The target was an ApeI dehydratase-like domain-containing protein from Pseudoalteromonas luteoviolacea, with the sequence: MNKEIKIPESQVVTENQQEVVLQLSITADVMYFQGHFPNAPVLPGVVLLDWAVQFAQRYFPFFSAHVMEVQALKFQKVIHPNSQVILNLNKSGDNKVVFRYHSCEGLHGAGRLLF

The starting nanobody, numbered sequentially rather than by an antibody scheme, was: QVQLVESGGGLVQAGGSLRLSCAASGNSSFAFLVGWYRQTPGSQRELVATIIYENPNDAGNTNYVDSVKGRFTISGDNAKNTVYLQMSSLKPEDTAVYYCNLKAFSRSKPIFGGYWGQGTQVTVSS

The site on the target comprised helical residues (Met31, Tyr32 and much of Gly45 to Gln54), a strand from Val67 to Val70, and loop residues including Glu4, His36, Pro44 and His66. The nanobody's CDR3 lay across the helix and strand, while CDR2 and the framework approached Tyr32 and the loops. All structures and binding outcomes described here were computed, not measured. Each mutant was compared with its parent, the best design up to that point.

The first mutant had glycine in place of Pro110, a CDR3 residue that rested against the target's Met68. Predicted binding was greatly reduced, and no reliable pose emerged. Glycine may have both removed the contact and made the loop too flexible.

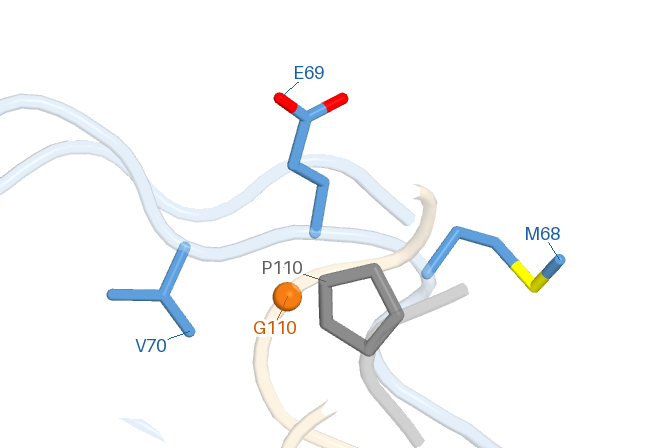
Glycine in place of Pro110, overlaid on the parent's pose near target Met68, Glu69 and Val70, with the old side chain gray, the new residue orange and the target blue. Only one of the repeated predictions is pictured each time, with dashes for its possible hydrogen bonds; the text counts only contacts that most of the models share.

The second mutant combined tyrosine in place of Phe32, valine in place of Glu54 and tryptophan in place of Phe112. On the target, Phe32 had touched Val46, Glu54 had hydrogen-bonded to His36 and the Gly45 backbone, and Phe112 had covered Leu49, Asp50 and Val53. It was predicted to bind far worse and could not be placed confidently. Valine cannot make glutamate's side-chain hydrogen bonds, although no single mutation could be blamed.

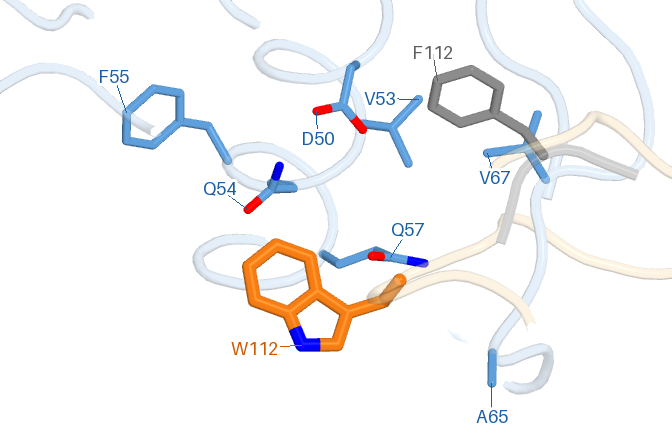
Tryptophan in place of Phe112, overlaid on the parent's pose near target Asp50, Val53 and Gln54.

Next came arginine in place of Ile52, tyrosine in place of Ile111 and proline in place of Tyr115. Ile52 had lain against the target's Tyr32, Ile111 had grazed its His66 and Val67, and Tyr115 had lacked a steady partner. Predicted binding fell sharply, leaving the pose uncertain. A long, charged arginine may have fitted poorly beside the target's aromatic ring.

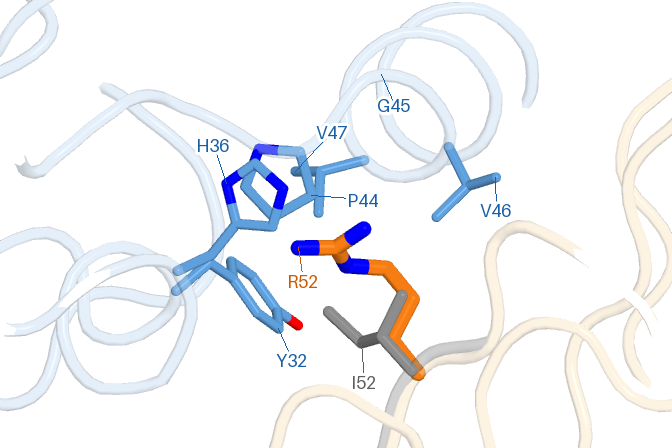
Arginine in place of Ile52, overlaid on the parent's pose near target Tyr32, Pro44 and Val46.

The fourth mutant carried tryptophan in place of Tyr53, which had no stable contact, arginine in place of Pro110, beside target Met68, and aspartate in place of Phe112, on the target helix. It was predicted to bind much worse, with no dependable complex. Aspartate plausibly sacrificed hydrophobic contact while bringing a like charge toward the target's Asp50.

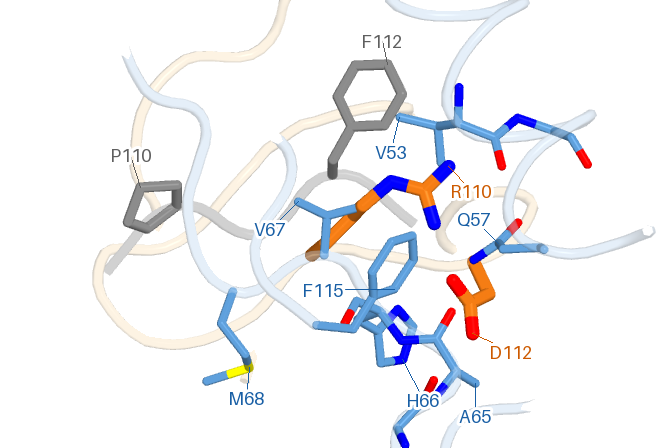
Arginine in place of Pro110 and aspartate in place of Phe112, overlaid on the parent's pose near target Val53, Gln54 and Met68.

Glycine was then put in place of Ala104, a CDR3 residue without steady target contact. Predicted binding was greatly reduced, and the pose became unreliable. Contacts did not explain this, but the alanine may have helped to hold the loop's shape.

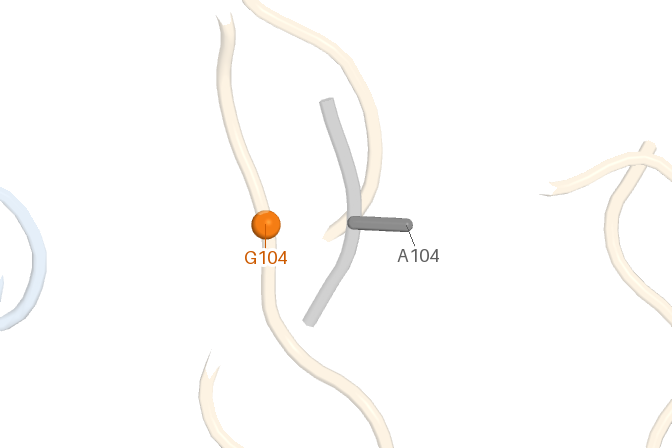
Glycine in place of Ala104, overlaid on the parent's pose, with no target residue near enough to draw.

The sixth mutant had glycine in place of Tyr115, which likewise had no lasting partner. It was predicted to bind far worse and had no convincing orientation. The ring perhaps supported the base of CDR3.

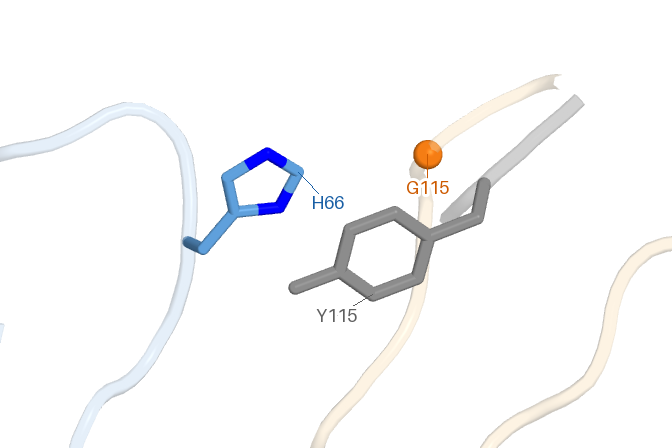
Glycine in place of Tyr115, with target His66.

In CDR1, phenylalanine was tested in place of Leu33, which only brushed the target's Tyr32 and Asp50. A large drop in predicted binding followed, again without a trustworthy pose. The space may have been too narrow for a ring.

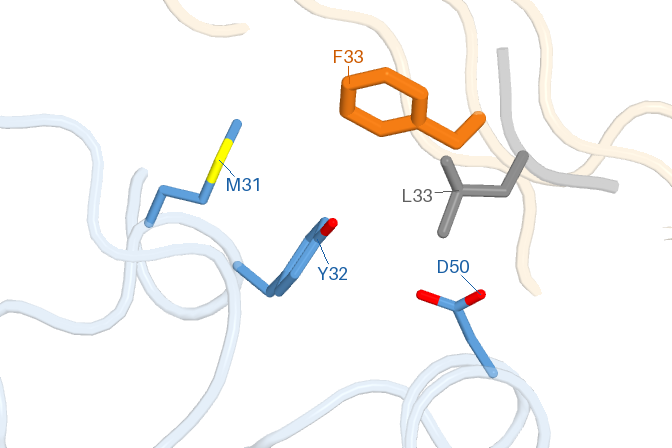
Phenylalanine in place of Leu33, with target Met31, Tyr32 and Asp50.

The eighth mutant had alanine in place of Glu54, aspartate in place of Lys109 and tyrosine in place of Phe112. Glu54 had bonded to target His36 and Gly45, Lys109 had skimmed Met68, and Phe112 had sat on the helix. Predicted binding was much reduced, and no pose was established. Losing the glutamate's hydrogen bonds was again one possible cause.

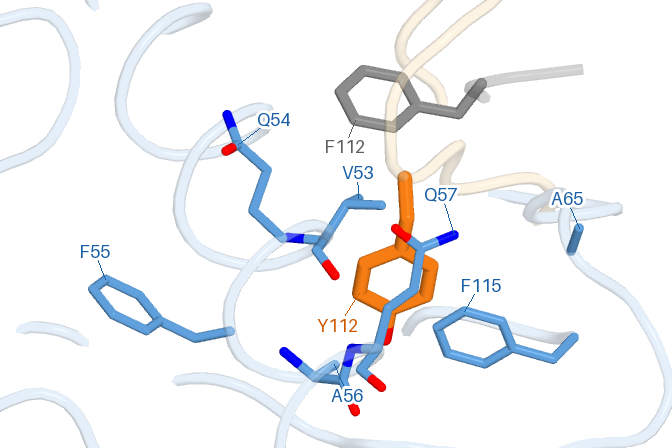
Tyrosine in place of Phe112, overlaid on the parent's pose near target Val53, Gln54 and Phe55.

Another mutant combined alanine in place of Arg107, glycine in place of Pro110, serine in place of Ile111 and tyrosine in place of Phe112. Arg107 had made no steady contact, whereas the others had met the target's strand or helix, Ile111 only faintly. It was predicted to bind far worse, with its placement unresolved. Gly110, already unfavorable alone, might have sufficed to cause this.

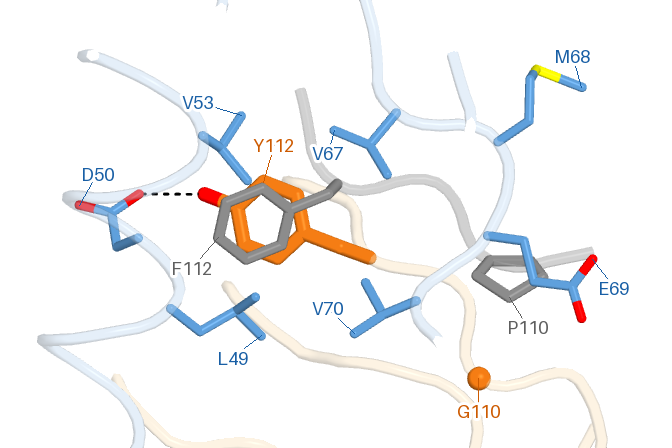
Tyrosine in place of Phe112 and glycine in place of Pro110, with target Leu49, Asp50, Val53 and Met68.

The tenth mutant had methionine in place of Phe32, which touched target Val46, tryptophan in place of Lys109 and lysine in place of Pro110, both near target Met68, and tryptophan in place of Phe112 on the helix. Predicted binding was improved, and this became the parent. Trp112 kept the old contacts and added target Val46, which Met32 no longer held. Trp109 lay against the target's Val70 and formed a backbone hydrogen bond with it, while Lys110 only grazed Met68. Broader hydrophobic contact and strand pairing probably helped, but Trp112 had also been in the second mutant and could not take sole credit.

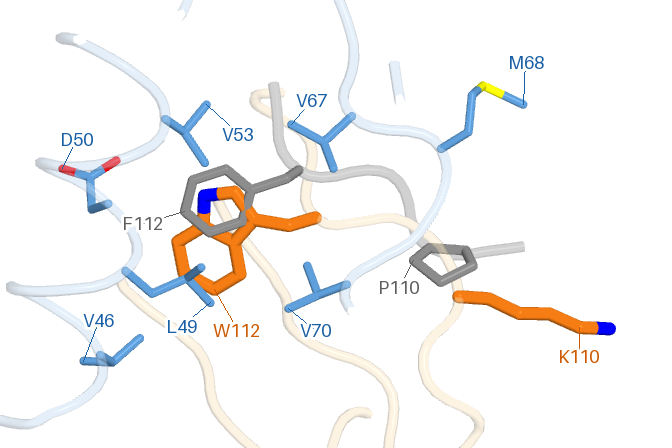
Tryptophan in place of Phe112 and lysine in place of Pro110, with target Val46, Leu49, Asp50, Val53 and Met68.

This parent received phenylalanine in place of Leu33, leucine in place of Phe105 and serine in place of Gly114. Phe105 had nestled against target Leu49, Val70 and Leu73; Leu33 had brushed Tyr32 and Asp50, and Gly114 had brushed His66. Predicted binding was greatly reduced, with no credible pose. Phe33 had been unfavorable before, so the effect of Leu105 remained unclear.

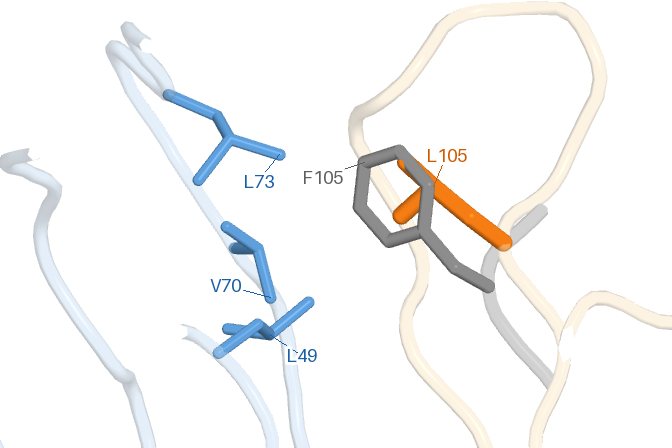
Leucine in place of Phe105, with target Leu49, Val70 and Leu73.

The twelfth mutant carried tryptophan in place of Phe105 on that hydrophobic patch, threonine in place of Ile111, whose backbone now bonded to target Met68, and arginine in place of Gly114 near target His66. It was predicted to bind far worse and could not be positioned reliably. The patch may suit phenylalanine's size, although neither replacement was tested alone.

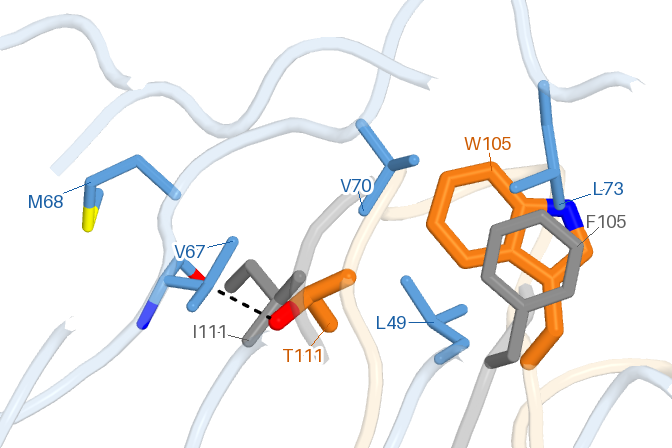
Threonine in place of Ile111 and tryptophan in place of Phe105, with target Leu49, Met68, Val70 and Leu73.

Isoleucine in place of Leu33 was next combined with arginine in place of Lys103 and asparagine in place of Gly114. Lys103 had formed a salt bridge with the target's Asp50, while the other two had touched the target only lightly. The mutant was predicted to bind better and became the parent. Ile33 contacted target Val46, Val47 and Asp50, Arg103 kept the salt bridge, and Asn114 still grazed His66. The backbones of Lys110 and Trp112 gained hydrogen bonds to target Val70 and Met68, respectively. These gains apparently outweighed lost bonds to target Gly35 and a lost contact between Ile52 and target Val46.

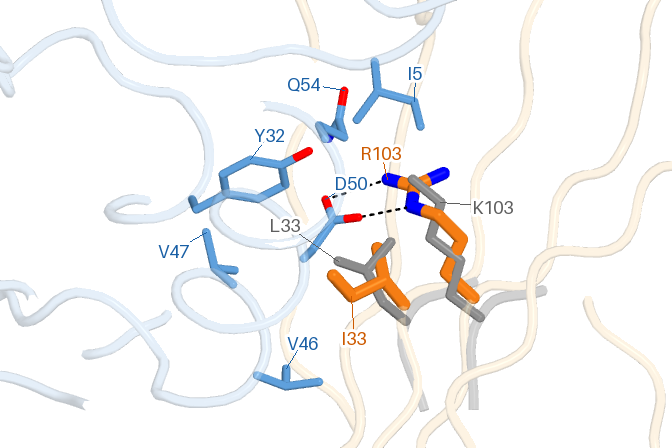
Isoleucine in place of Leu33 and arginine in place of Lys103, with target Val46, Val47 and Asp50.

The fourteenth mutant had only valine in place of Ile52, which lay against the target's Tyr32 and Pro44. Predicted binding was improved, and the mutation was carried forward. Valine kept the same partners, so contacts did not explain the gain; the shorter side chain may simply have fitted more comfortably.

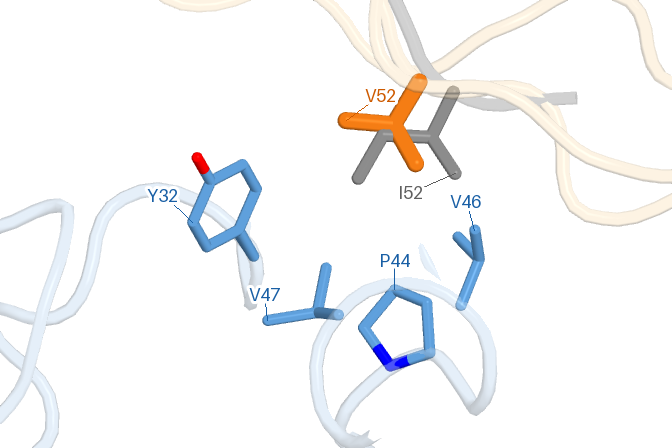
Valine in place of Ile52, with target Tyr32, Pro44, Val46 and Val47.

Valine in place of Ile33, glycine in place of Lys110 and asparagine in place of Tyr115 followed. On the target, Ile33 had met Val46, Val47 and Asp50, Lys110 had paired with the Val70 backbone, and Tyr115 had come to rest on Val67. This mutant was predicted to bind far worse. Val33 scarcely reached the target, and Asn115 lost contact. The backbone bonds shifted, Gly110 to target Glu69 and Trp112 to Val67, suggesting that CDR3 had slipped along the strand.

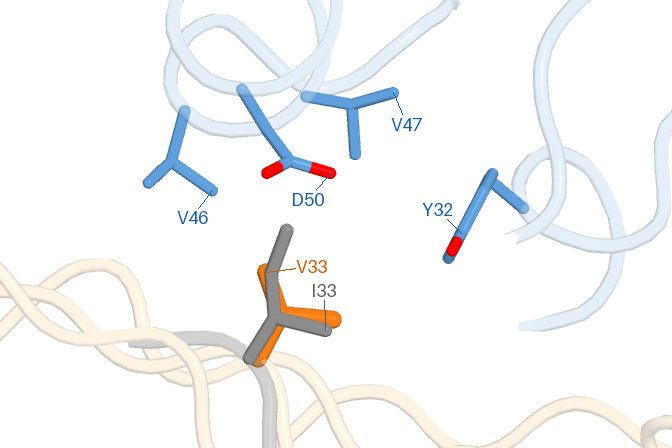
Valine in place of Ile33, with target Tyr32, Val46, Val47 and Asp50.

The sixteenth mutant had leucine in place of Ile33, glycine in place of Lys110, serine in place of Ile111 and phenylalanine in place of Trp112. Ile33 and Trp112 had shared target Val46, Lys110 and Trp112 had paired with the strand, and Ile111 had skimmed it. Predicted binding was greatly reduced. Leu33 met only the target's Tyr32, and Phe112 lost Val46 and moved its backbone bond to Val67. Contacts from Gly110 to target Glu69 and Val70, and from Ser111 to Met68, apparently did not compensate.

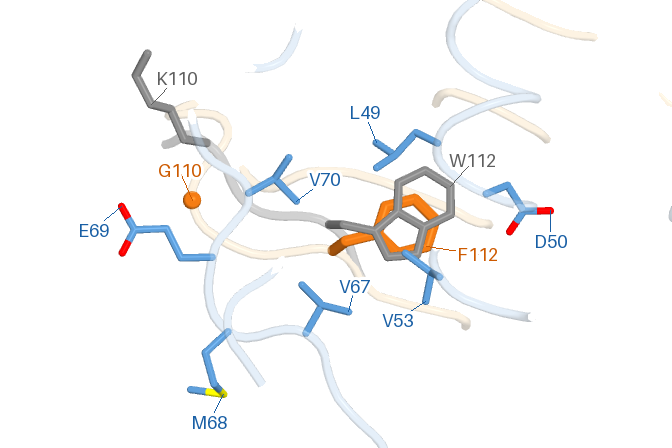
Phenylalanine in place of Trp112 and glycine in place of Lys110, with target Leu49, Val53, Val67, Met68 and Val70.

Further CDR3 mutations put arginine in place of Lys110, tyrosine in place of Ile111, lysine in place of Gly113 and aspartate in place of Asn114. The backbones of Lys110 and Asn114 had bonded to target Val70 and His66, respectively, while the others had made glancing contacts. The mutant was predicted to bind worse. Arg110 added a salt bridge to target Glu69 and Lys113 hydrogen-bonded to His66, but Tyr111 remained peripheral and Asp114 lost contact. The new side-chain interactions may have been worth less than the lost backbone bond.

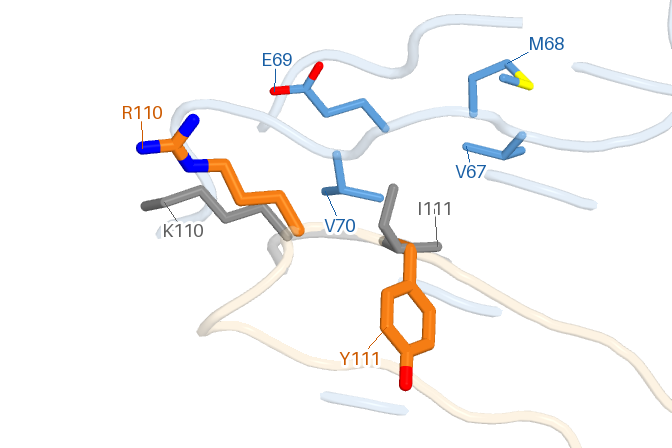
Arginine in place of Lys110 and tyrosine in place of Ile111, with target Val67 to Val70.

The eighteenth mutant had isoleucine in place of Ser28, leucine in place of Ala31 and alanine in place of Arg107. Only Ala31 had a steady partner, the target's Val46. Predicted binding was essentially unchanged, and the parent was retained. None of the new residues held the target, suggesting that these positions were peripheral. Lys110 and Ile111 gained strand contacts, while Trp112's backbone bond moved to target Val67, so that shift was not necessarily harmful.

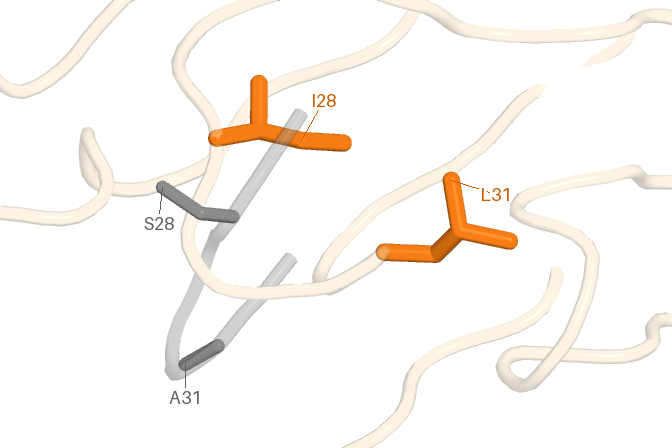
Leucine in place of Ala31 and isoleucine in place of Ser28, with the parent overlaid on the new pose and no target residue near enough to draw.

The best design overall was the fourteenth mutant, which carried Met32, Ile33, Val52, Arg103, Trp109, Lys110, Trp112 and Asn114. It had a confidently modelled interface and was predicted to bind far better than the starting nanobody. Its sequence was: QVQLVESGGGLVQAGGSLRLSCAASGNSSFAMIVGWYRQTPGSQRELVATIVYENPNDAGNTNYVDSVKGRFTISGDNAKNTVYLQMSSLKPEDTAVYYCNLRAFSRSWKIWGNYWGQGTQVTVSS

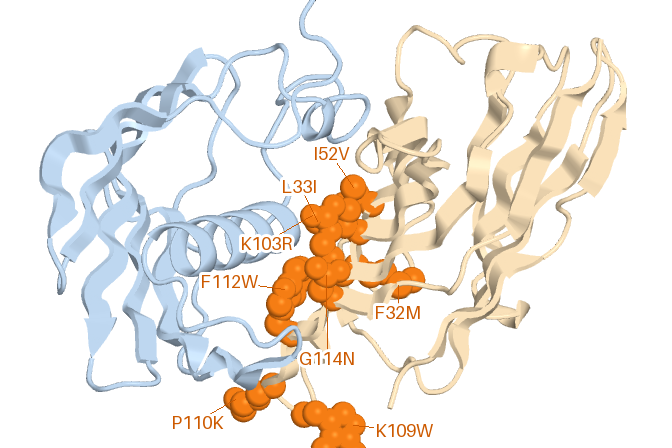
The whole final complex, with the target pale blue, the nanobody pale orange and the side chains that differ from the start as orange spheres.

For this target, the predictions favored hydrophobic side chains of closely matched size: binder Ile33 against target Val46 and Val47, Val52 against Tyr32 and Pro44, Phe105 against Leu49, Val70 and Leu73, and Trp112 across the helix. They also favored a positive residue at binder position 103 facing target Asp50, Glu54 bonded to target His36 and Gly45, and a CDR3 backbone paired with the target from His66 to Val70. Most of these preferences were inferred from combined mutations, and only Val52 was shown to improve predicted binding alone. The clearest things to avoid were phenylalanine at binder position 33 and glycine at 104, 110 or 115, where even a residue with no steady target contact could matter.